Mutational analysis of a nanobody designed against CWF19-like protein 2

The nanobody covers a mostly helical surface of CWF19-like protein 2 from Rhabditida, where nonpolar side chains lie among charged ones, together with an adjoining proline-containing loop. All structures and binding outcomes described here are computed, and none has been measured.

Target sequence: MAKALPRRLYVYRAFHEHKRLEKSFDDCARCIDSSKLAKHNIIAIGINTYLAVVEWDGLDEEHCIIVPTQHSSSTIQLDENVWDEMRLWRKGLVAMWKQEGKDCVFMEMSRHVDSNPHVIVECIPLDVEMGDVAPIYFKKAINECEGEYMDNKKLIETKDLRKQIPKGFSYFAVDFGLSNGFAHVIENHELFPSNFGTEIIAGMLDLPPKKWRKREKDDLAKQRSRAEKFKKMWEPYDWTKRLRKQDDEA

Starting nanobody sequence: QVQLVESGGGLVQAGGSLRLSCAASGFTFIFYYMAWFRRAPGKEREFVAYITRLGRYSEYTDSVKGRFTISRDHAKNTVSLQMNSLRPEDTAVYYCAKSALASSLERGYWGQGTRVTVSA

Modelled complex:
Amino acid sequence: MAKALPRRLYVYRAFHEHKRLEKSFDDCARCIDSSKLAKHNIIAIGINTYLAVVEWDGLDEEHCIIVPTQHSSSTIQLDENVWDEMRLWRKGLVAMWKQEGKDCVFMEMSRHVDSNPHVIVECIPLDVEMGDVAPIYFKKAINECEGEYMDNKKLIETKDLRKQIPKGFSYFAVDFGLSNGFAHVIENHELFPSNFGTEIIAGMLDLPPKKWRKREKDDLAKQRSRAEKFKKMWEPYDWTKRLRKQDDEA
Amino acid sequence: QVQLVESGGGLVQAGGSLRLSCAASGFTFIFYYMAWFRRAPGKEREFVAYITRLGRYSEYTDSVKGRFTISRDHAKNTVSLQMNSLRPEDTAVYYCAKSALASSLERGYWGQGTRVTVSA
């Protein structure tokens, strides 16, 4: 018969967990109210989420992120309205990239680690030929990760991520355009790369190793140039314009 | 069945050259990073070189830079290691490896190896 932790130890753990969470919020560069947020990269702001270009030399000039405005470690724990809004951006991006003759992938890495990182969904356009084979590359990489001793099946073919991954679990998830995708529950953090999805796409595109090994910020002029070009392309698909029009009419 | 079969090993004098070859079968070759590792007598495995799936980029351990060249041939499903200016410390069993990720090559699938001996 297992005994519960001593009451004093339980209170000690709760106190330290609270201090860790406070620090993660203070350090976060993704929260909408953060002084560390790179506002020049924001393309548009919805009700509970925003779209931004990445601040580093990404896998593509149009590499962007969809981010909830409030701190959260995963998309599967978001309230339904926030979840739906995150997905609305994907529809717009797919439409925009389809006009350019491109496919795309959407990726999420949710690690349960002490730094408690703010979740992002990475959005990367691909040429159609590369988009067609992307599922093969992700499936192979997922099936070859972490080694033999896992409690969870390595490859989960997703239909509804929220029903297939228990809350609190670390995971990687990828979707191919608006189609269903794959997920993987992370059990051995030492064997699962923090840049898993980036490395797969960079390998697919045969890019130099620096494209997936380290995310160094680009100079500010390059960031601003990418953001400005992206805003122009995004304008016809920007559903958030209706939010501003509604405010004006009220 | 996945197979990686190395060949081209042998005995060579210091300063000489050898070309190792690895024949790949049982998988779609162009989807994978390919690499060479080696194990000298009494030592742990050592990374030598890897090459990206289309062959545009490669990286080498410092001790072999400028002397070894990794390449791949998609028509023949082979990866090669051209080893020039060989030194006695290059003596090892050389293994061909594959992985879907460069970061996982050491834990990937390995061939049986081919022995290279460099005499003084």

Numbering is sequential along each chain, with no antibody scheme, and every residue cited above 120 belongs to the target. Of the nanobody's three binding loops, CDR1 initially lies against target I136, Y137, K140 and E144, and reaches G203. CDR2 gathers around target D206 and extends to R213, while CDR3 meets A141, E144, L191, F196, E199, I200 and W212. Each mutant is made from and compared with the incumbent, the best design so far.

With F31L in CDR1, predicted affinity falls. The phenylalanine rests against target I136, Y137 and K140, whereas leucine reaches only Y137 and K140. Leucine may fit this helical patch less well, although the missing I136 contact need not be the cause. The starting design remains the incumbent.

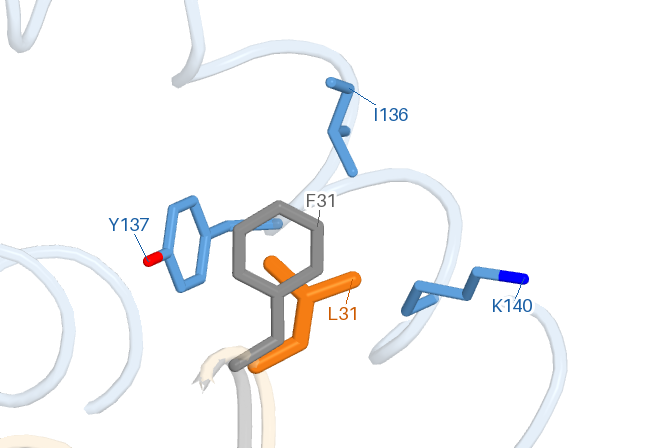
F31L beside target I136, Y137 and K140, with the old side chain in gray, the new one in orange and target residues in blue. Here and below, any dashes link polar atoms that lie close in one sampled model; the text goes by what most predictions agree on, which may be fewer bonds.

The CDR2 pair T52L+R56K is predicted to diminish binding and is dropped. Leucine still touches target D206 but lacks the hydroxyl through which threonine hydrogen-bonds to it. Lysine preserves the contacts of R56 with D206, while binder E59 loses target P209. The missing hydroxyl is a plausible cause, though the two mutations are not separated.

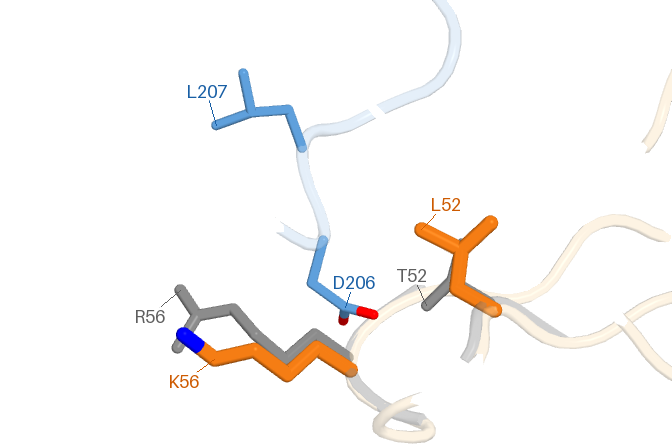
T52L+R56K with target D206 and L207.

R56L leaves predicted affinity essentially unchanged, and the incumbent keeps its arginine. Both residues lie against target D206 and hydrogen-bond to it through their backbone, an interaction that requires no positive side chain.

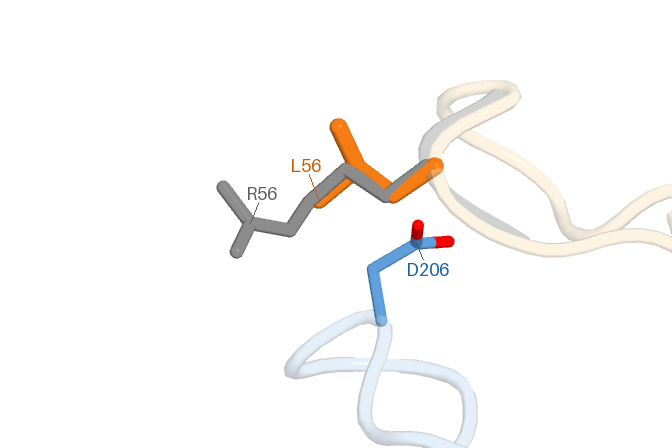
R56L next to target D206.

The modelled interface deteriorates sharply with F31V+S103K, which alters CDR1 and CDR3. In the incumbent, F31 covers target I136, Y137 and K140, and S103 hydrogen-bonds to target E199 and touches W212. The mutant cannot be placed reliably on the target, so there are no new contacts to explain the result. Neither mutation is kept.

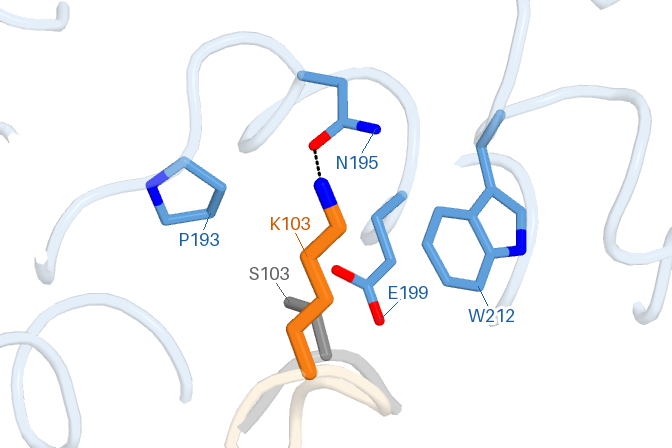
S103K with target P193, N195, E199 and W212.

F31M+L54K, in CDR1 and CDR2, is predicted to boost binding and becomes the incumbent. Flexible methionine retains the contacts with target I136, Y137 and K140, and lysine brings a positive charge alongside target D206. However, binder residues 52, 53, 54 and 56 lose hydrogen bonds to that aspartate. Charge complementarity may compensate, but the contacts do not readily explain the gain, and neither mutation can be credited alone.

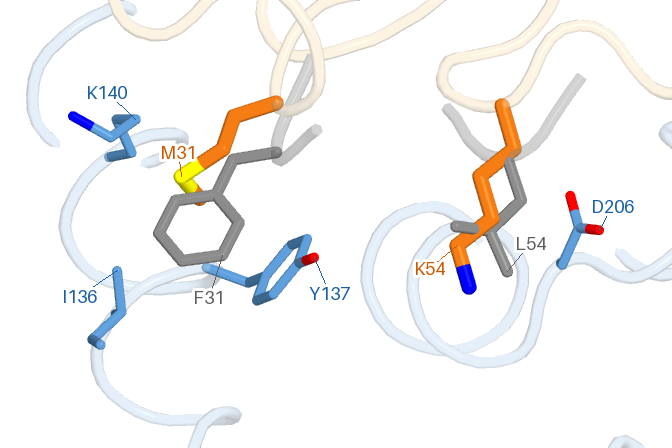
F31M+L54K with target I136, Y137, K140 and D206.

Predicted affinity rises with R53I in CDR2, and the mutation is carried forward. Arginine touches target Y137 and G203 and hydrogen-bonds to the G203 backbone. Of these contacts, isoleucine keeps only the packing against G203, but its own backbone now bonds to target D206. Binder T52 and the K54 backbone also regain their bonds to D206, and Y33 returns to G203, although R56 loses a salt bridge with D206. The compact, branched side chain may help the loop settle around the aspartate.

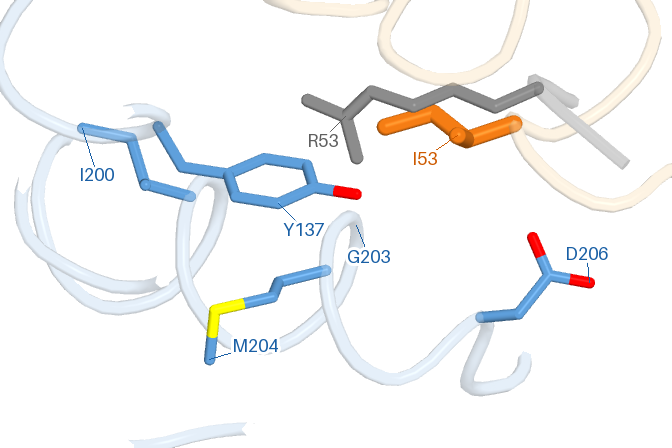
R53I among target Y137, I200, G203, M204 and D206.

The Y33G+Y57F mutant is predicted to bind far more weakly and is discarded. In CDR1, glycine gives up the tyrosine's contact with target G203 and may loosen the backbone. In CDR2, phenylalanine keeps target D206, L207 and P208 but loses P209. Contacts also rearrange elsewhere, with binder Y50 exchanging a hydrogen bond to target R213 for contact with P209, so the damage may extend beyond the mutated sites.

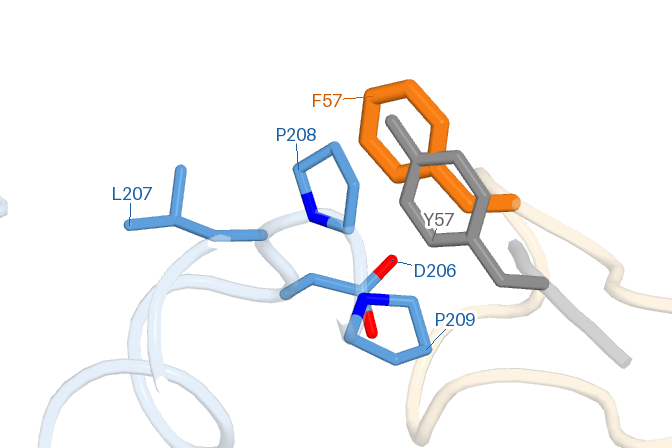
Y57F with target D206, L207, P208 and P209.

With R56H+Y57Q in CDR2, predicted affinity decreases, and the incumbent stands. Histidine still hydrogen-bonds to target D206, but the backbone bonds from binder residues 53, 54 and 56 disappear. Glutamine touches only target P208, where the tyrosine spans D206 through P209. Reduced coverage and a disturbed hold on D206 probably both contribute.

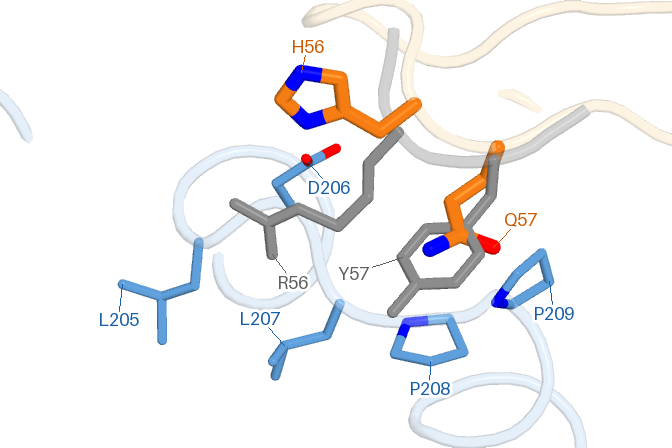
R56H+Y57Q along target L205 through P209.

S103K+R107K in CDR3 is predicted to diminish binding greatly and is not retained. K103 keeps the backbone bond to target E199 and the contact with W212, and adds a hydrogen bond to N195, but the serine's side-chain bond to E199 is gone. K107 touches target L191 without the arginine's bond to its backbone, and binder L101 loses target I200. Positive charge near E199 seems a poor substitute for precisely placed hydrogen bonds.

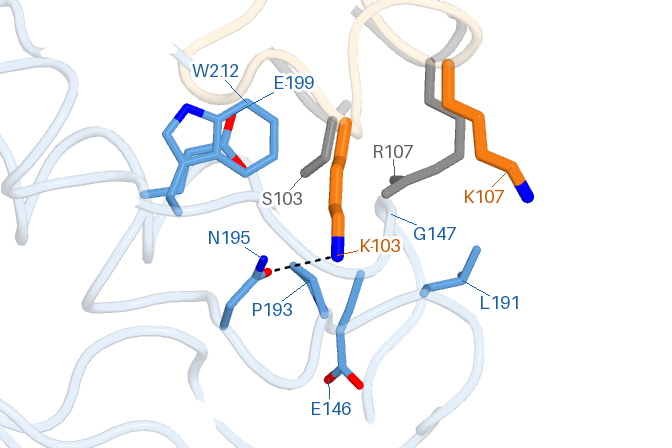
S103K+R107K with nearby target residues including L191, N195, E199 and W212.

Predicted affinity holds about level with M31I in CDR1, so methionine stays. Isoleucine keeps target Y137 and K140 and loses I136, while binder I53 gains a contact with Y137. Reaching I136 therefore appears dispensable here, perhaps because the new contact offsets it.

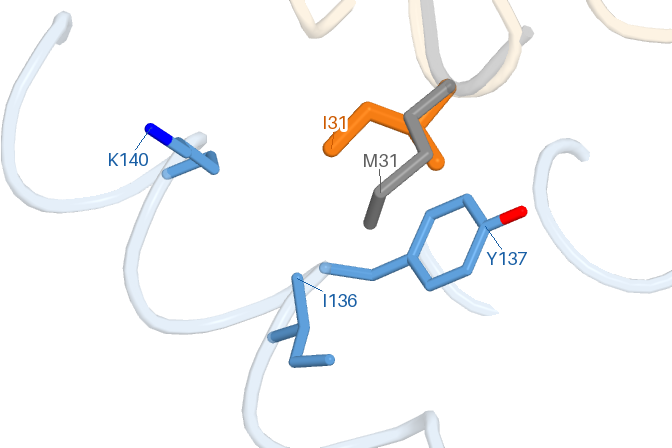
M31I beside target I136, Y137 and K140.

R107Y in CDR3 makes the modelled interface deteriorate markedly, and arginine is kept. The arginine lies against target L191 and hydrogen-bonds to its backbone, whereas tyrosine finds no stable partner. Binder Y32, Y50 and Y57 also lose contacts with target K140, R213 and P209, respectively. A rigid ring apparently cannot follow the path of the long, flexible arginine.

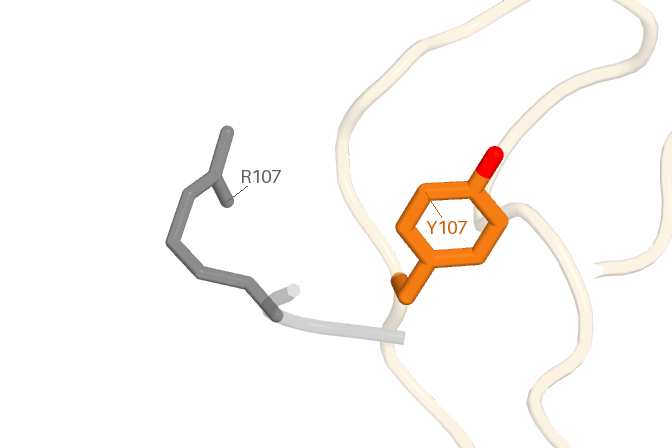
R107Y, with the old binder superimposed on the new pose and no target residue near enough to draw.

For Y32R+K54V, in CDR1 and CDR2, predicted affinity falls steeply. R32 forms a salt bridge with target E144 in place of the tyrosine's hydrogen bond, but no longer packs against K140 and E144. Valine preserves the lysine's contacts with target D206, though not its charge. The nanobody shifts, bringing its T28 to E144 and drawing M31 off I136 and both Y57 and E59 off P209. The new polar contacts seem not to repay the lost packing, and the mutant is set aside.

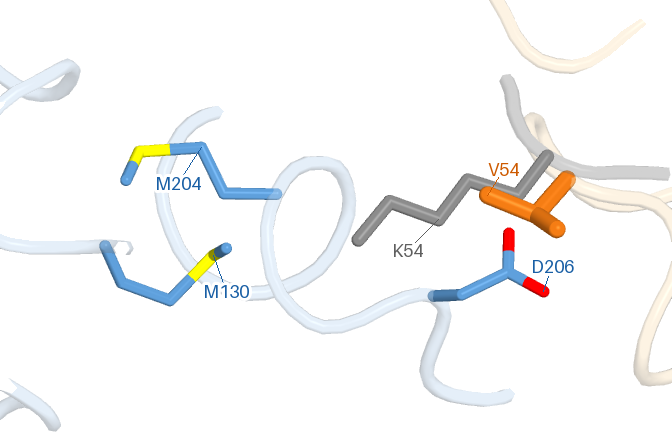
K54V with target M130, M204 and D206.

The modelled interface improves with T52S+A100M, which becomes the incumbent. In CDR2, serine conserves the hydroxyl and the hydrogen bond to target D206. In CDR3, alanine touches target A141, whereas methionine extends across Y137, K140 and A141. The backbone bond from position 100 to target E144 is lost, as are the contacts of binder Y32 with K140 and Y50 with R213. Broader nonpolar coverage of the helix is a likely benefit, although neither mutation is tested alone.

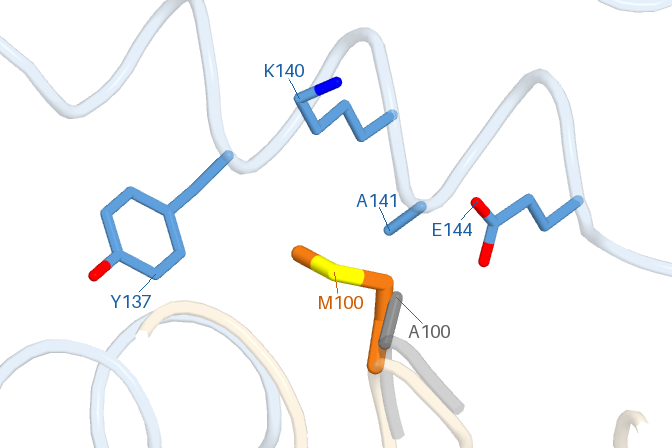
A100M with target Y137, K140, A141 and E144.

The G55L+R107N mutant is predicted to bind more weakly and is not adopted. Position 55 in CDR2 only grazes target D206 with either residue, and position 107 in CDR3 still touches target L191. Apart from binder E59 losing target P209, the contacts offer little explanation. The loop may prefer the backbone freedom of glycine.

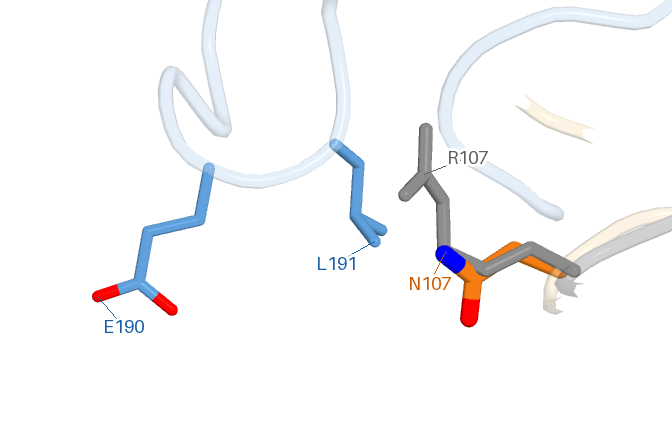
R107N beside target E190 and L191.

S52M in CDR2 decreases predicted affinity, so serine remains. Methionine reaches target L207 and P209 but forfeits the hydrogen bond to D206, and the backbone bonds from binder I53, K54 and R56 go with it. Binder Y50 regains its bond to target R213. Together with the earlier mutant containing T52L, this suggests that a small hydroxyl-bearing residue is worth more here than added nonpolar contact.

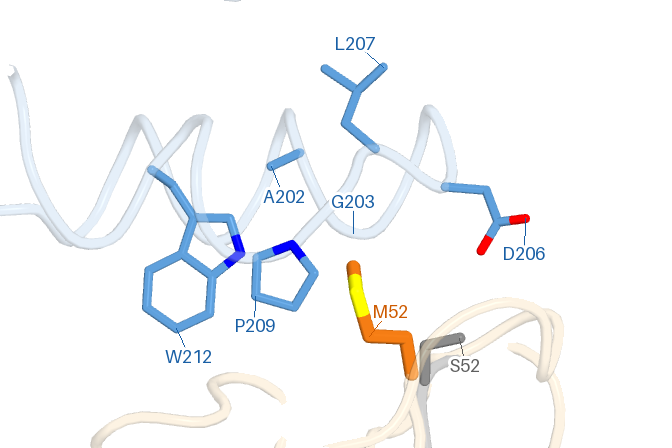
S52M among target A202, G203, D206, L207, P209 and W212.

Y57N in CDR2 has little effect on predicted affinity, and the incumbent keeps tyrosine. Asparagine still touches target P208 and P209 and replaces the packing against D206 and L207 with hydrogen bonds to their backbone. Binder R56 adds a bond to the backbone of target L205. These polar contacts appear to make up for the missing ring.

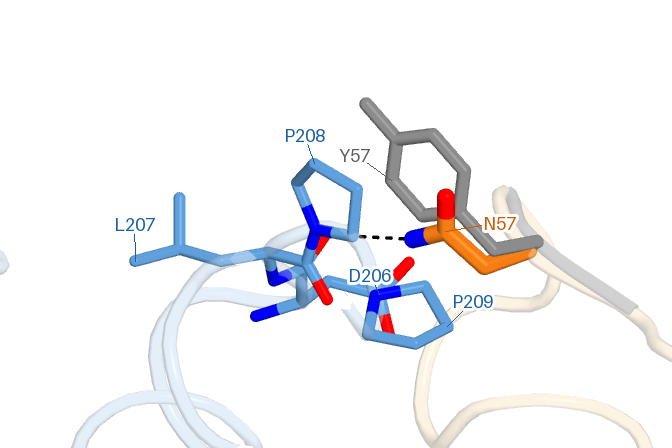
Y57N along target D206, L207, P208 and P209.

With M31L+E59D, the modelled interface deteriorates, and both mutations are dropped. Leucine in CDR1 again contacts target Y137 and K140 without I136. In CDR2, aspartate is one methylene shorter than glutamate and sustains neither the salt bridge with target R213 nor the contact with P209. Either mutation could be responsible, since leucine at position 31 is also unfavorable in the starting design.

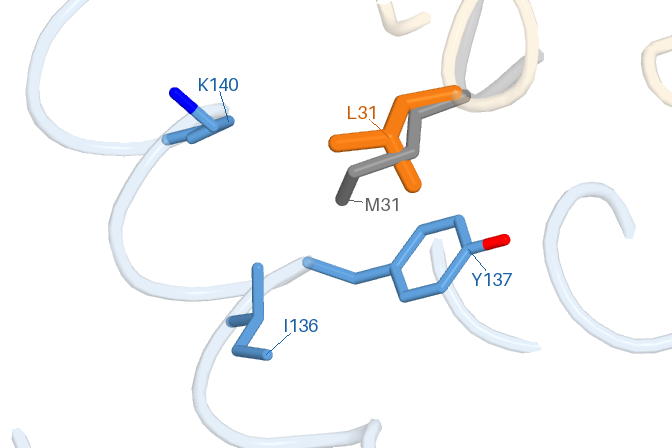
M31L beside target I136, Y137 and K140.

The best design overall is F31M+T52S+R53I+L54K+A100M. It is predicted to bind far more tightly than the starting nanobody, and its interface is modelled with confidence.

Final nanobody sequence: QVQLVESGGGLVQAGGSLRLSCAASGFTFIMYYMAWFRRAPGKEREFVAYISIKGRYSEYTDSVKGRFTISRDHAKNTVSLQMNSLRPEDTAVYYCAKSMLASSLERGYWGQGTRVTVSA

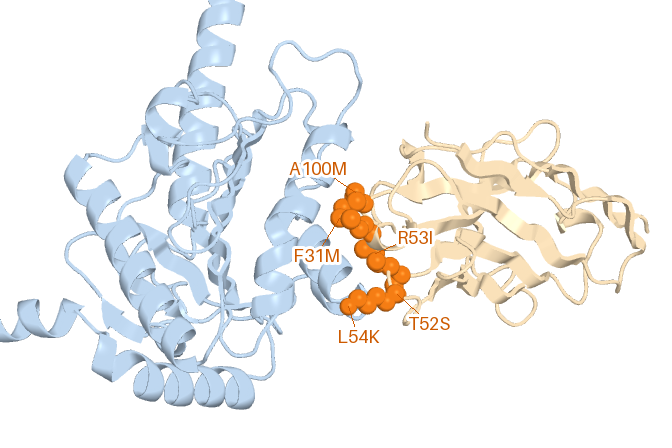
The whole final complex, with the target in pale blue, the binder in pale orange and side chains that differ from the start as orange spheres.

The predictions favor a binder whose CDR2 surrounds target D206 with hydrogen bonds, from a small hydroxyl-bearing residue at position 52 and from the backbone of positions 53, 54 and 56. Isoleucine suits position 53 better than arginine. Lysine at 54 is supported only as part of a pair, and position 56 accepts leucine as well as arginine in the starting design. Further along the target loop, binder position 57 can supply either tyrosine packing or asparagine hydrogen bonds, and glutamate at 59 has the length to reach target R213.

On the helix bearing target Y137, K140 and A141, the favored design places methionine at binder positions 31 and 100, with isoleucine an alternative at 31, and keeps Y32 against target E144. Binder Y33 covers target G203, L101 lies against P193, F196, E199 and I200, the A102 backbone and S103 hydrogen-bond to E199, and R107 reaches L191.

The predictions disfavor leucine at binder position 31, bulky nonpolar residues at 52 and tyrosine at 107. Paired mutations also argue, less directly, against removing the rings at 32 and 33, placing glutamine at 57 or lysine at 103, and shortening the acidic side chain at 59.